The target is the nickel uptake substrate-specific transmembrane region from Planctomycetota, possibly one domain of the full protein.

Target sequence: MIHTQRRCYSSMLLLPLMLMAFGCSEEGPKLGTVSGTVTLDGEPLPNAQLMFTPRGEGRPSTASTDENGMYKLAYTAGKKGALTGSHRVSITTAVDQYSDEATGKRVEAVEEKLPAKYHQKSELTAEIQEGSNTIDFSLESQ

Starting binder, a 64-residue minibinder: DDFYDDFYDFFRQFAEEEDEEEAERAFMRYMLREMLEAEDGDDDEDRRFFRNNYNFFRRWLRAR

This is the structural model for those sequences.
Amino acid sequence: MIHTQRRCYSSMLLLPLMLMAFGCSEEGPKLGTVSGTVTLDGEPLPNAQLMFTPRGEGRPSTASTDENGMYKLAYTAGKKGALTGSHRVSITTAVDQYSDEATGKRVEAVEEKLPAKYHQKSELTAEIQEGSNTIDFSLESQ
Amino acid sequence: DDFYDDFYDFFRQFAEEEDEEEAERAFMRYMLREMLEAEDGDDDEDRRFFRNNYNFFRRWLRAR
């Protein structure tokens, strides 16, 4: 966009602009908010990590579940939700070993609790629409 | 194979080099810049967001 931002922005095209303000909103990606719960064998699954990856082009959204098994997707550090459209979903509980900078101690890895069909070989999908999306996952350990 | 599936296509941009250390640094720089540019300012949310994305990236990188 040119820094002469006022001239280019609207003066010539406002008349066909019956939806131009809405058209300008297309400068950012269209996102839907996403929240829900994850259970394993009927029990809330805390500290699970989710990744929603659009089937087409685009950036994934991620989340982790809280102590009640609830999650809210984040698209970027400053934007919540996920791109609209079809997504593949990966859910894992594994966390690699790391060193805690605050204590200097090694934090042990957390073992994966979920079958491969929910992460490495995920069969999970989701359809995201504009607006609010509530998507729950009822997983089984076997 | 599953590791080159479109599922992780976004991560591929950070690992154009075969060197895992350089790939991790590229990913970390990207995520840190994004968190610094965010206007929310919630440090706990930012750390969780970073950890979630980094965990998925490292697992993908090691499995490719």

Every structure and every outcome below is computed, not measured: the complexes are predicted, and each is scored at its binding interface.

The first variant makes one swap on the binder's third helix, Asn55 to Arg. In the starting design, the first incumbent, Asn55 hydrogen-bonds to the target's Gln49, a strand residue. Computed binding is essentially unchanged, so the incumbent stays. Arg55 gives up the hydrogen bond and lies against Gln49 and Val95 instead. The likely reading is an even trade, one polar contact for the broader reach of a longer side chain.

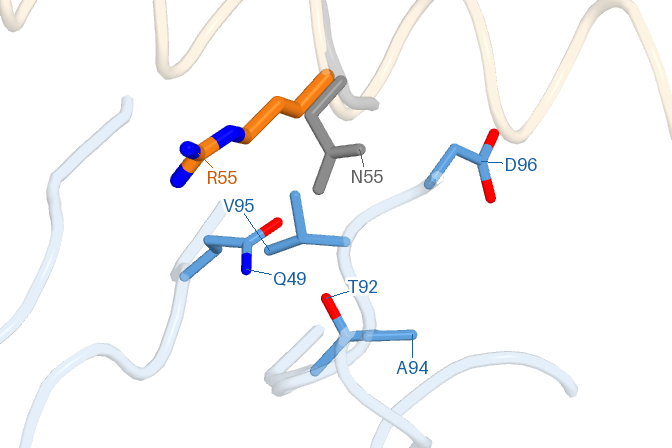
Close-up of Asn55 to Arg, old side chain in gray and new one in orange, with target residues Gln49, Thr92, Ala94, Val95 and Asp96 in blue. Dashes in these pictures mark polar contacts in a single prediction; the text goes by what most predictions agree on, which may be fewer bonds.

The second variant combines three swaps: Asp5 to Glu on helix 1, and Asp46 to Pro and Phe56 to Asp on helix 3. Asp5 has no lasting contact with the target and Asp46 only grazes Ala77, but Phe56 is buried against Gln49, Leu50, Met51 and Thr92. Computed binding drops sharply, and the incumbent stays. The prediction no longer settles on a bound arrangement. A charged side chain is probably a poor replacement for an aromatic ring beside Leu50 and Met51, though the three swaps can't be separated here.

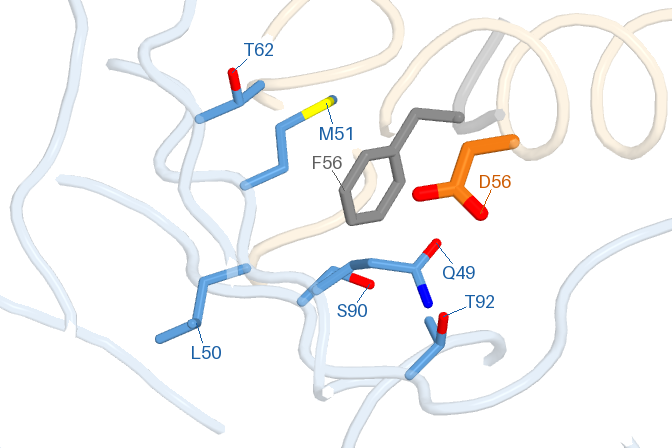
Close-up of Phe56 to Asp, the variant laid onto the earlier design's pose, with target residues Gln49, Leu50, Met51, Thr62, Ser90 and Thr92.

Next come Phe3 to Tyr on helix 1 and Glu34 to Ala on helix 2. Phe3 has no steady partner at this stage. Glu34 looks busy: it forms a salt bridge with the target's Arg59, rests on Thr76 and hydrogen-bonds to the backbone of Ala77. Yet the pair leaves computed binding about level, and the incumbent stays. Ala34 is left with only faint contact with Thr76 and Ala77, and Tyr3 finds no steady partner either. The salt bridge seems to contribute less than its contacts suggest.

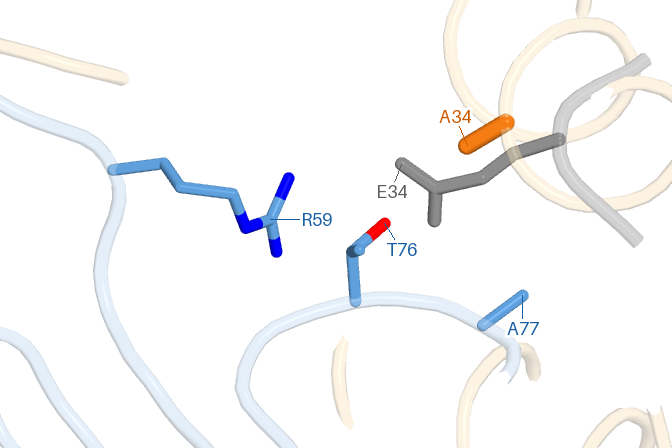
Close-up of Glu34 to Ala, with target residues Arg59, Thr76 and Ala77.

Another variant tests the same position alone, with Glu34 to Trp. The side chain being replaced is the one that pairs with Arg59 and meets Thr76 and Ala77. This time the swap is predicted to impair binding severely, and the incumbent stays. No reliable bound pose emerges. Since Ala was tolerated here, the trouble is probably the bulk of Trp rather than the loss of Glu's charge.

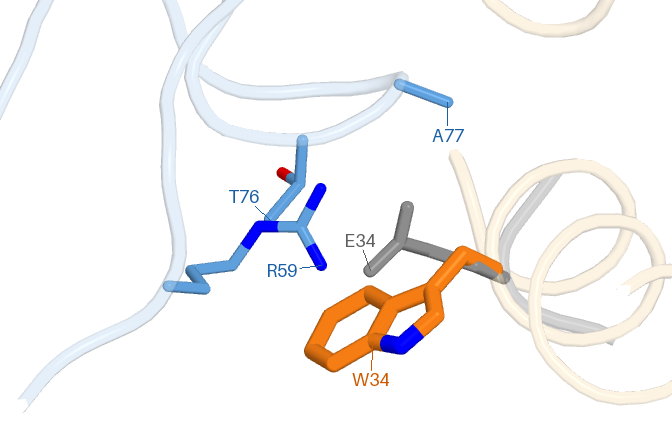
Close-up of Glu34 to Trp, with target residues Arg59, Thr76 and Ala77.

Position 34 changes again in a double swap, Tyr8 to Thr on helix 1 with Glu34 to Met. Tyr8 packs against the target's Met51, while Glu34 has the contacts already described. Computed binding barely moves, and the incumbent stays. Thr8 loses touch with the target, while Met34 still lies along Arg59 and Thr76, and the binder's Asn53 picks up a hydrogen bond to Arg59. A slim, flexible side chain apparently fits at 34 even without a charge.

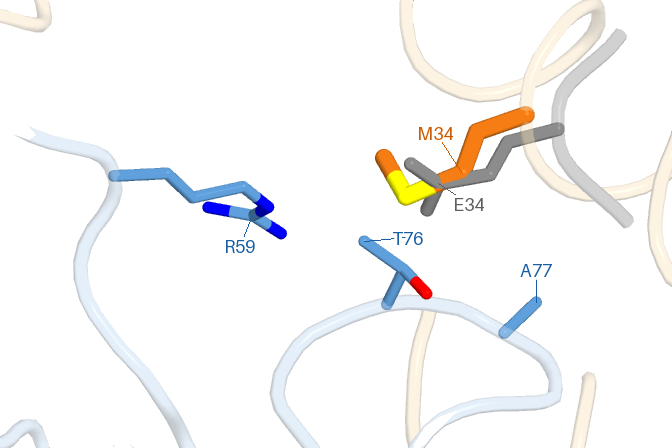
Close-up of Glu34 to Met, with target residues Arg59, Thr76 and Ala77.

Phe56 to Asn is a single swap at the aromatic residue that covers Gln49, Leu50, Met51 and Thr92. It is predicted to impair binding, and the incumbent stays. Asn56 keeps only Met51. Phe3 gains contacts with Gln120 and the binder's Arg59 gains a hydrogen bond to Gln49, but these don't make up the difference. Asn is smaller and more polar than Phe, so it probably covers this partly greasy strand surface less well.

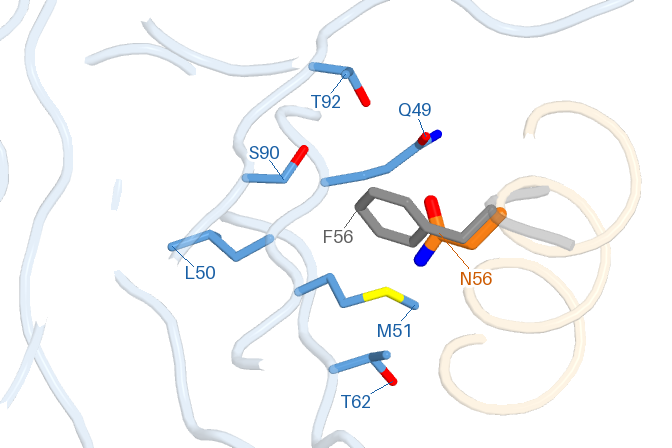
Close-up of Phe56 to Asn, with target residues Gln49, Leu50, Met51, Thr62, Ser90 and Thr92.

A triple swap follows: Ala38 to Leu in the loop between helices 2 and 3, with Arg48 to Lys and Arg59 to Lys on helix 3. Ala38 sits on Ala77, Arg48 grazes Ser64, and Arg59 lightly touches several residues, including Thr92 and Asp96. Computed binding stays about where it was, as does the incumbent. Leu38 extends to Gly78, Lys48 loses its contact, and Lys59 packs on Thr92 and hydrogen-bonds to the backbone of Ala94. Both Lys swaps preserve positive charge, which may be why so little changes.

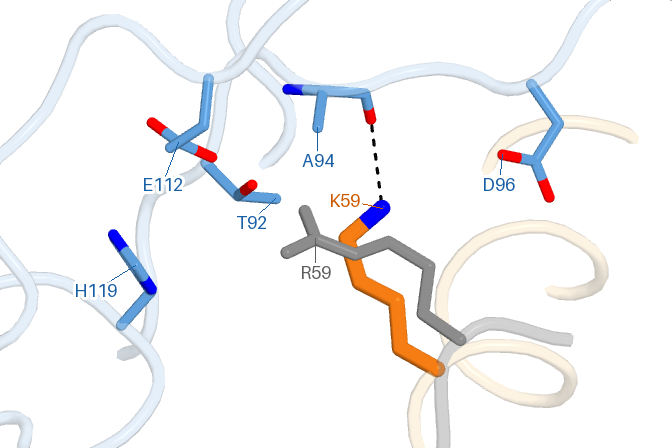
Close-up of Arg59 to Lys, with target residues Thr92, Ala94, Asp96, Glu112 and His119.

Ala38 to Gln then tests the loop position alone, where Ala38 meets Ala77. Computed binding is again about the same, and the incumbent stays. Gln38 touches both Ala77 and Gly78, much as Leu did. The additional contact brings no visible benefit.

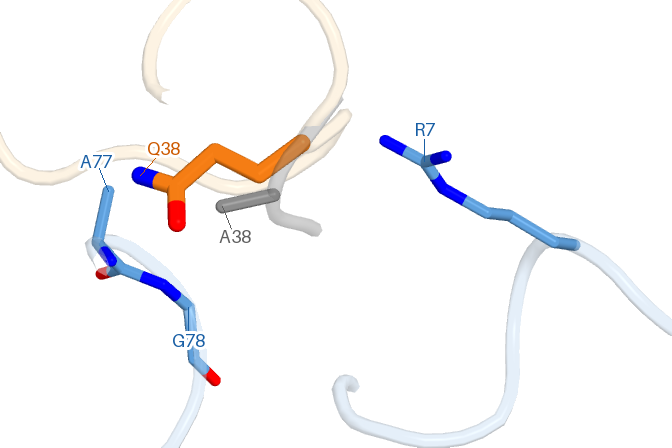
Close-up of Ala38 to Gln, with target residues Arg7, Ala77 and Gly78.

Three swaps arrive together in the next variant: Asp5 to Ile, Glu34 to Asp and Arg62 to Lys. Asp5 is without a steady contact, Glu34 holds Arg59, and Arg62, on helix 3, forms a salt bridge with the target's Asp96. There is no real shift in computed binding, and the incumbent stays. Ile5 only brushes Arg88, while Asp34 and Lys62 reproduce the contacts of the residues they replace. Keeping the charge at both positions plausibly explains the quiet result.

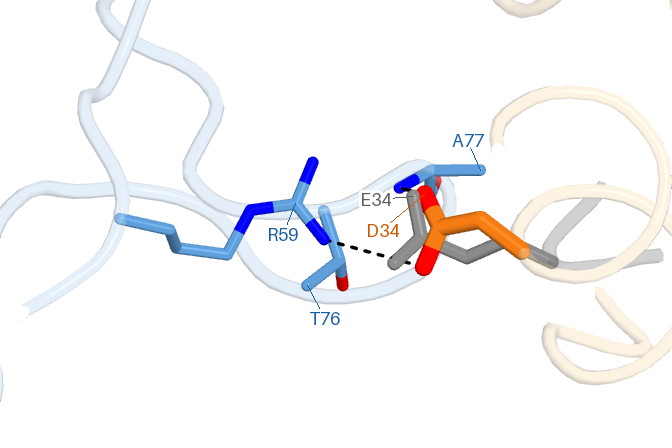
Close-up of Glu34 to Asp, with target residues Arg59, Thr76 and Ala77.

The following variant pairs Phe10 to Tyr on helix 1 with Glu45 to Lys on helix 3. Phe10 lies against the loop residues Arg59 and Pro60, and Glu45 forms a salt bridge with Lys80. Computed binding goes up, and this double variant becomes the incumbent. Tyr10 keeps its packing and adds a hydrogen bond to Arg59. Lys45 gives up the salt bridge and hydrogen-bonds to the backbone of Ala77. Tyr's added polar group is a plausible contributor, but nothing here separates the two swaps.

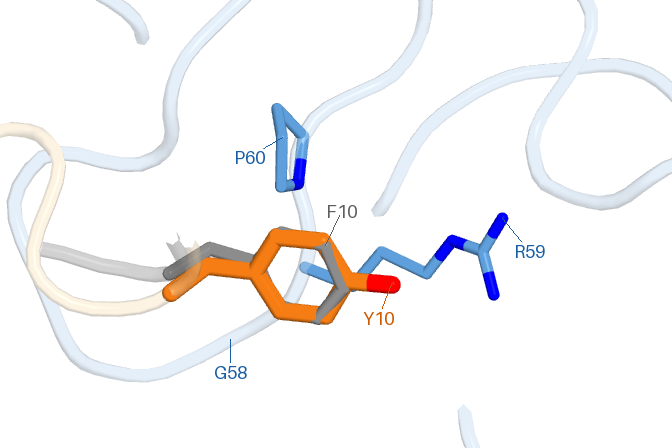
Close-up of Phe10 to Tyr, with target residues Gly58, Arg59 and Pro60.

On that new background, Gln13 to Glu on helix 1 is combined with Asn55 to Arg. Gln13 has no steady contact with the target, while Asn55 now hydrogen-bonds to both Gln49 and the backbone of Ala94. Computed binding falls steeply, and the incumbent stays. Arg55 packs on Gln49 and Val95, as it did in the first variant, and Glu13 still meets nothing on the target. The contacts don't account for so large a fall.

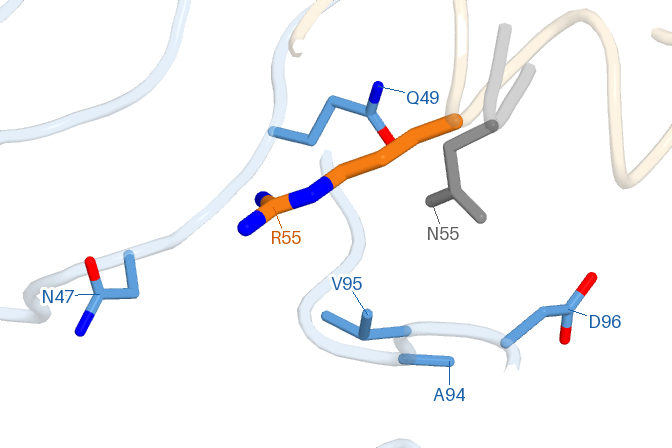
Close-up of Asn55 to Arg in the variant that also carries Gln13 to Glu, with target residues Asn47, Gln49, Ala94, Val95 and Asp96.

Asn55 to Arg returns with two different companions, Phe7 to Leu on helix 1 and Met28 to Gln on helix 2. In the incumbent, Phe7 only skims Thr53, Met28 has no steady contact, and Asn55 has its two hydrogen bonds. The trio is predicted to improve binding and becomes the incumbent. Leu7 now packs on Met51, Thr53 and Pro60, Arg55 rests on Val95, and Gln28 remains without a contact. The smaller Leu may fit better at position 7, but the gain belongs to the three swaps jointly.

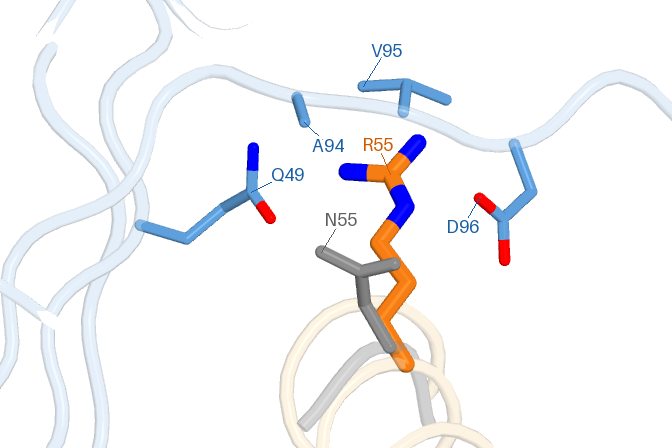
Close-up of Asn55 to Arg in the variant that also carries Phe7 to Leu and Met28 to Gln, with target residues Gln49, Ala94, Val95 and Asp96.

Phe11 to Leu is a single swap on helix 1, where Phe11 makes only light contact with Met51. Computed binding goes down by a large margin, and the incumbent stays. The predicted complex loses its definite pose. So slight a contact doesn't explain this, though the ring may matter to how the binder itself packs.

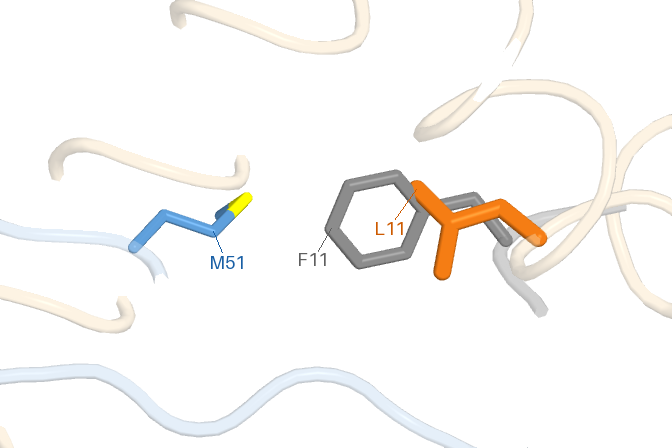
Close-up of Phe11 to Leu, with target residue Met51.

Arg62 to Glu reverses the charge at the residue that forms a salt bridge with Asp96. Computed binding hardly changes, and the incumbent stays. Glu62 places a negative charge near another one, which should be unfavorable, so this pairing probably carries little weight in the prediction.

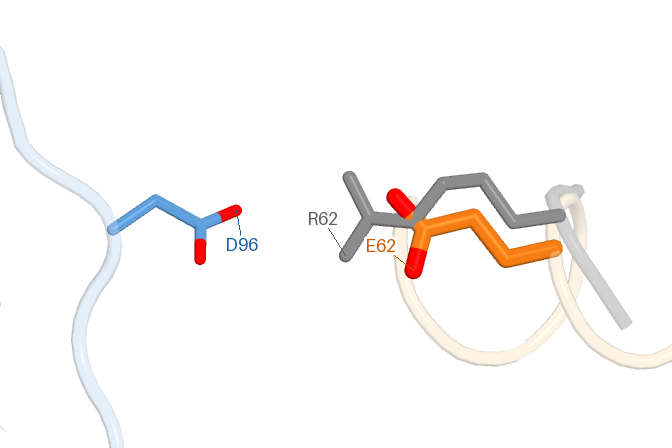
Close-up of Arg62 to Glu, with target residue Asp96.

Ala38 to Trp revisits the loop position that rests on Ala77. The swap is predicted to impair binding, and the incumbent stays. Trp38 touches more of the target than Ala did, reaching Ala77, Gly78 and Lys79, so contact alone is a poor guide here. Its bulk is the likely problem, since Leu and Gln caused no such loss.

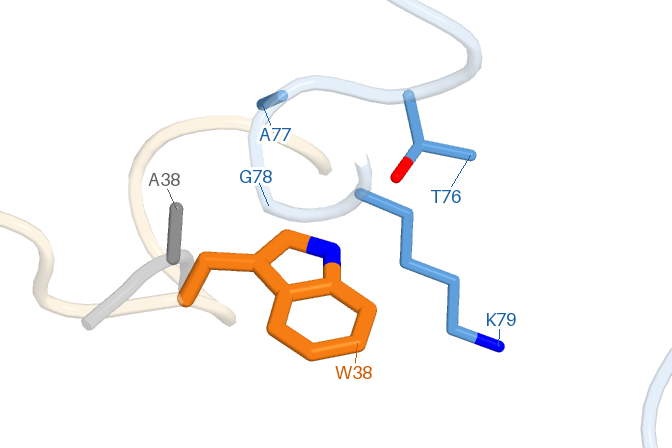
Close-up of Ala38 to Trp, with target residues Thr76, Ala77, Gly78 and Lys79.

Asp46 to Leu changes a helix 3 residue that has no steady contact in the incumbent. Computed binding goes up, and the variant becomes the incumbent. Leu46 packs on Ala77, while Met35 and Lys45 give up their own contacts with that residue. A nonpolar side chain probably suits Ala77 better than a charged one does.

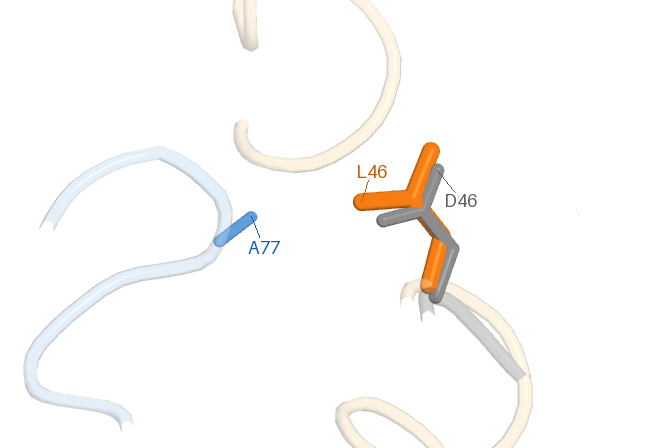
Close-up of Asp46 to Leu, with target residue Ala77.

Asp43 to Glu lengthens an acidic side chain near the start of helix 3 that has no steady contact with the target. Computed binding drops heavily, and the incumbent stays. Glu43 meets nothing on the target either, yet the whole predicted pose shifts. The contacts offer no explanation for that.

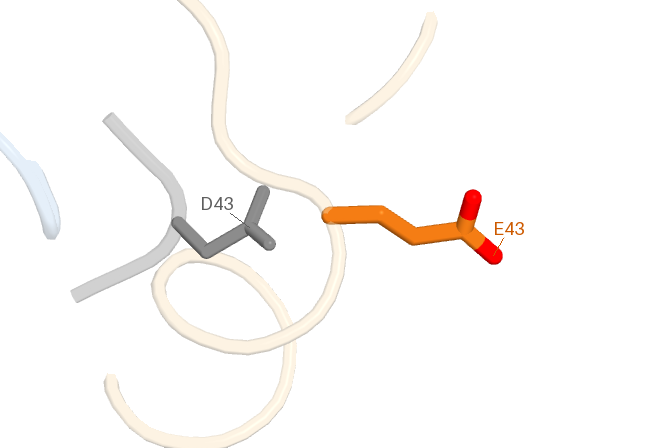
Close-up of Asp43 to Glu, the old binder laid onto the new pose, with no target residue close enough to be drawn.

The overall best is therefore the variant that brought in Leu46. It also carries Leu7, Tyr10, Gln28, Lys45 and Arg55, and its computed binding is far better than the starting design's.

Best design: DDFYDDLYDYFRQFAEEEDEEEAERAFQRYMLREMLEAEDGDDDKLRRFFRNNYRFFRRWLRAR

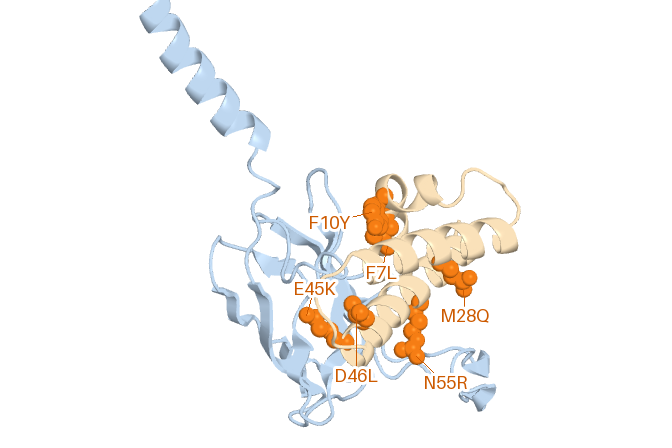
The whole final complex, target in pale blue and binder in pale orange, with the side chains that differ from the start shown as orange spheres.

What does this target want from a binder? The predictions favor a large aromatic at position 56, set against Gln49, Leu50 and Met51: Asn alone did worse there, and Asp failed in company. They also favor keeping Phe11, despite its light contact. Around Ala77, a nonpolar Leu at 46 helps, while position 38 accepts Ala, Gln or, alongside other swaps, Leu, but not Trp. Leu at 7, near Met51, Thr53 and Pro60, and Tyr at 10, against Arg59 and Pro60, both belong to winning combinations, so their individual value remains unproven.

The charged contacts look more negotiable. Position 34, facing Arg59, tolerated Ala, Met and Asp in combinations, but Trp alone was ruinous. Position 62, near Asp96, accepted even a reversed charge. Position 55 takes Asn or Arg, depending on the company. What to avoid, then, is bulk at 34 and 38, and polar replacements at 56. Care is also due at positions that touch nothing: Asp43 to Glu was costly alone, and Gln13 to Glu was part of a costly pair.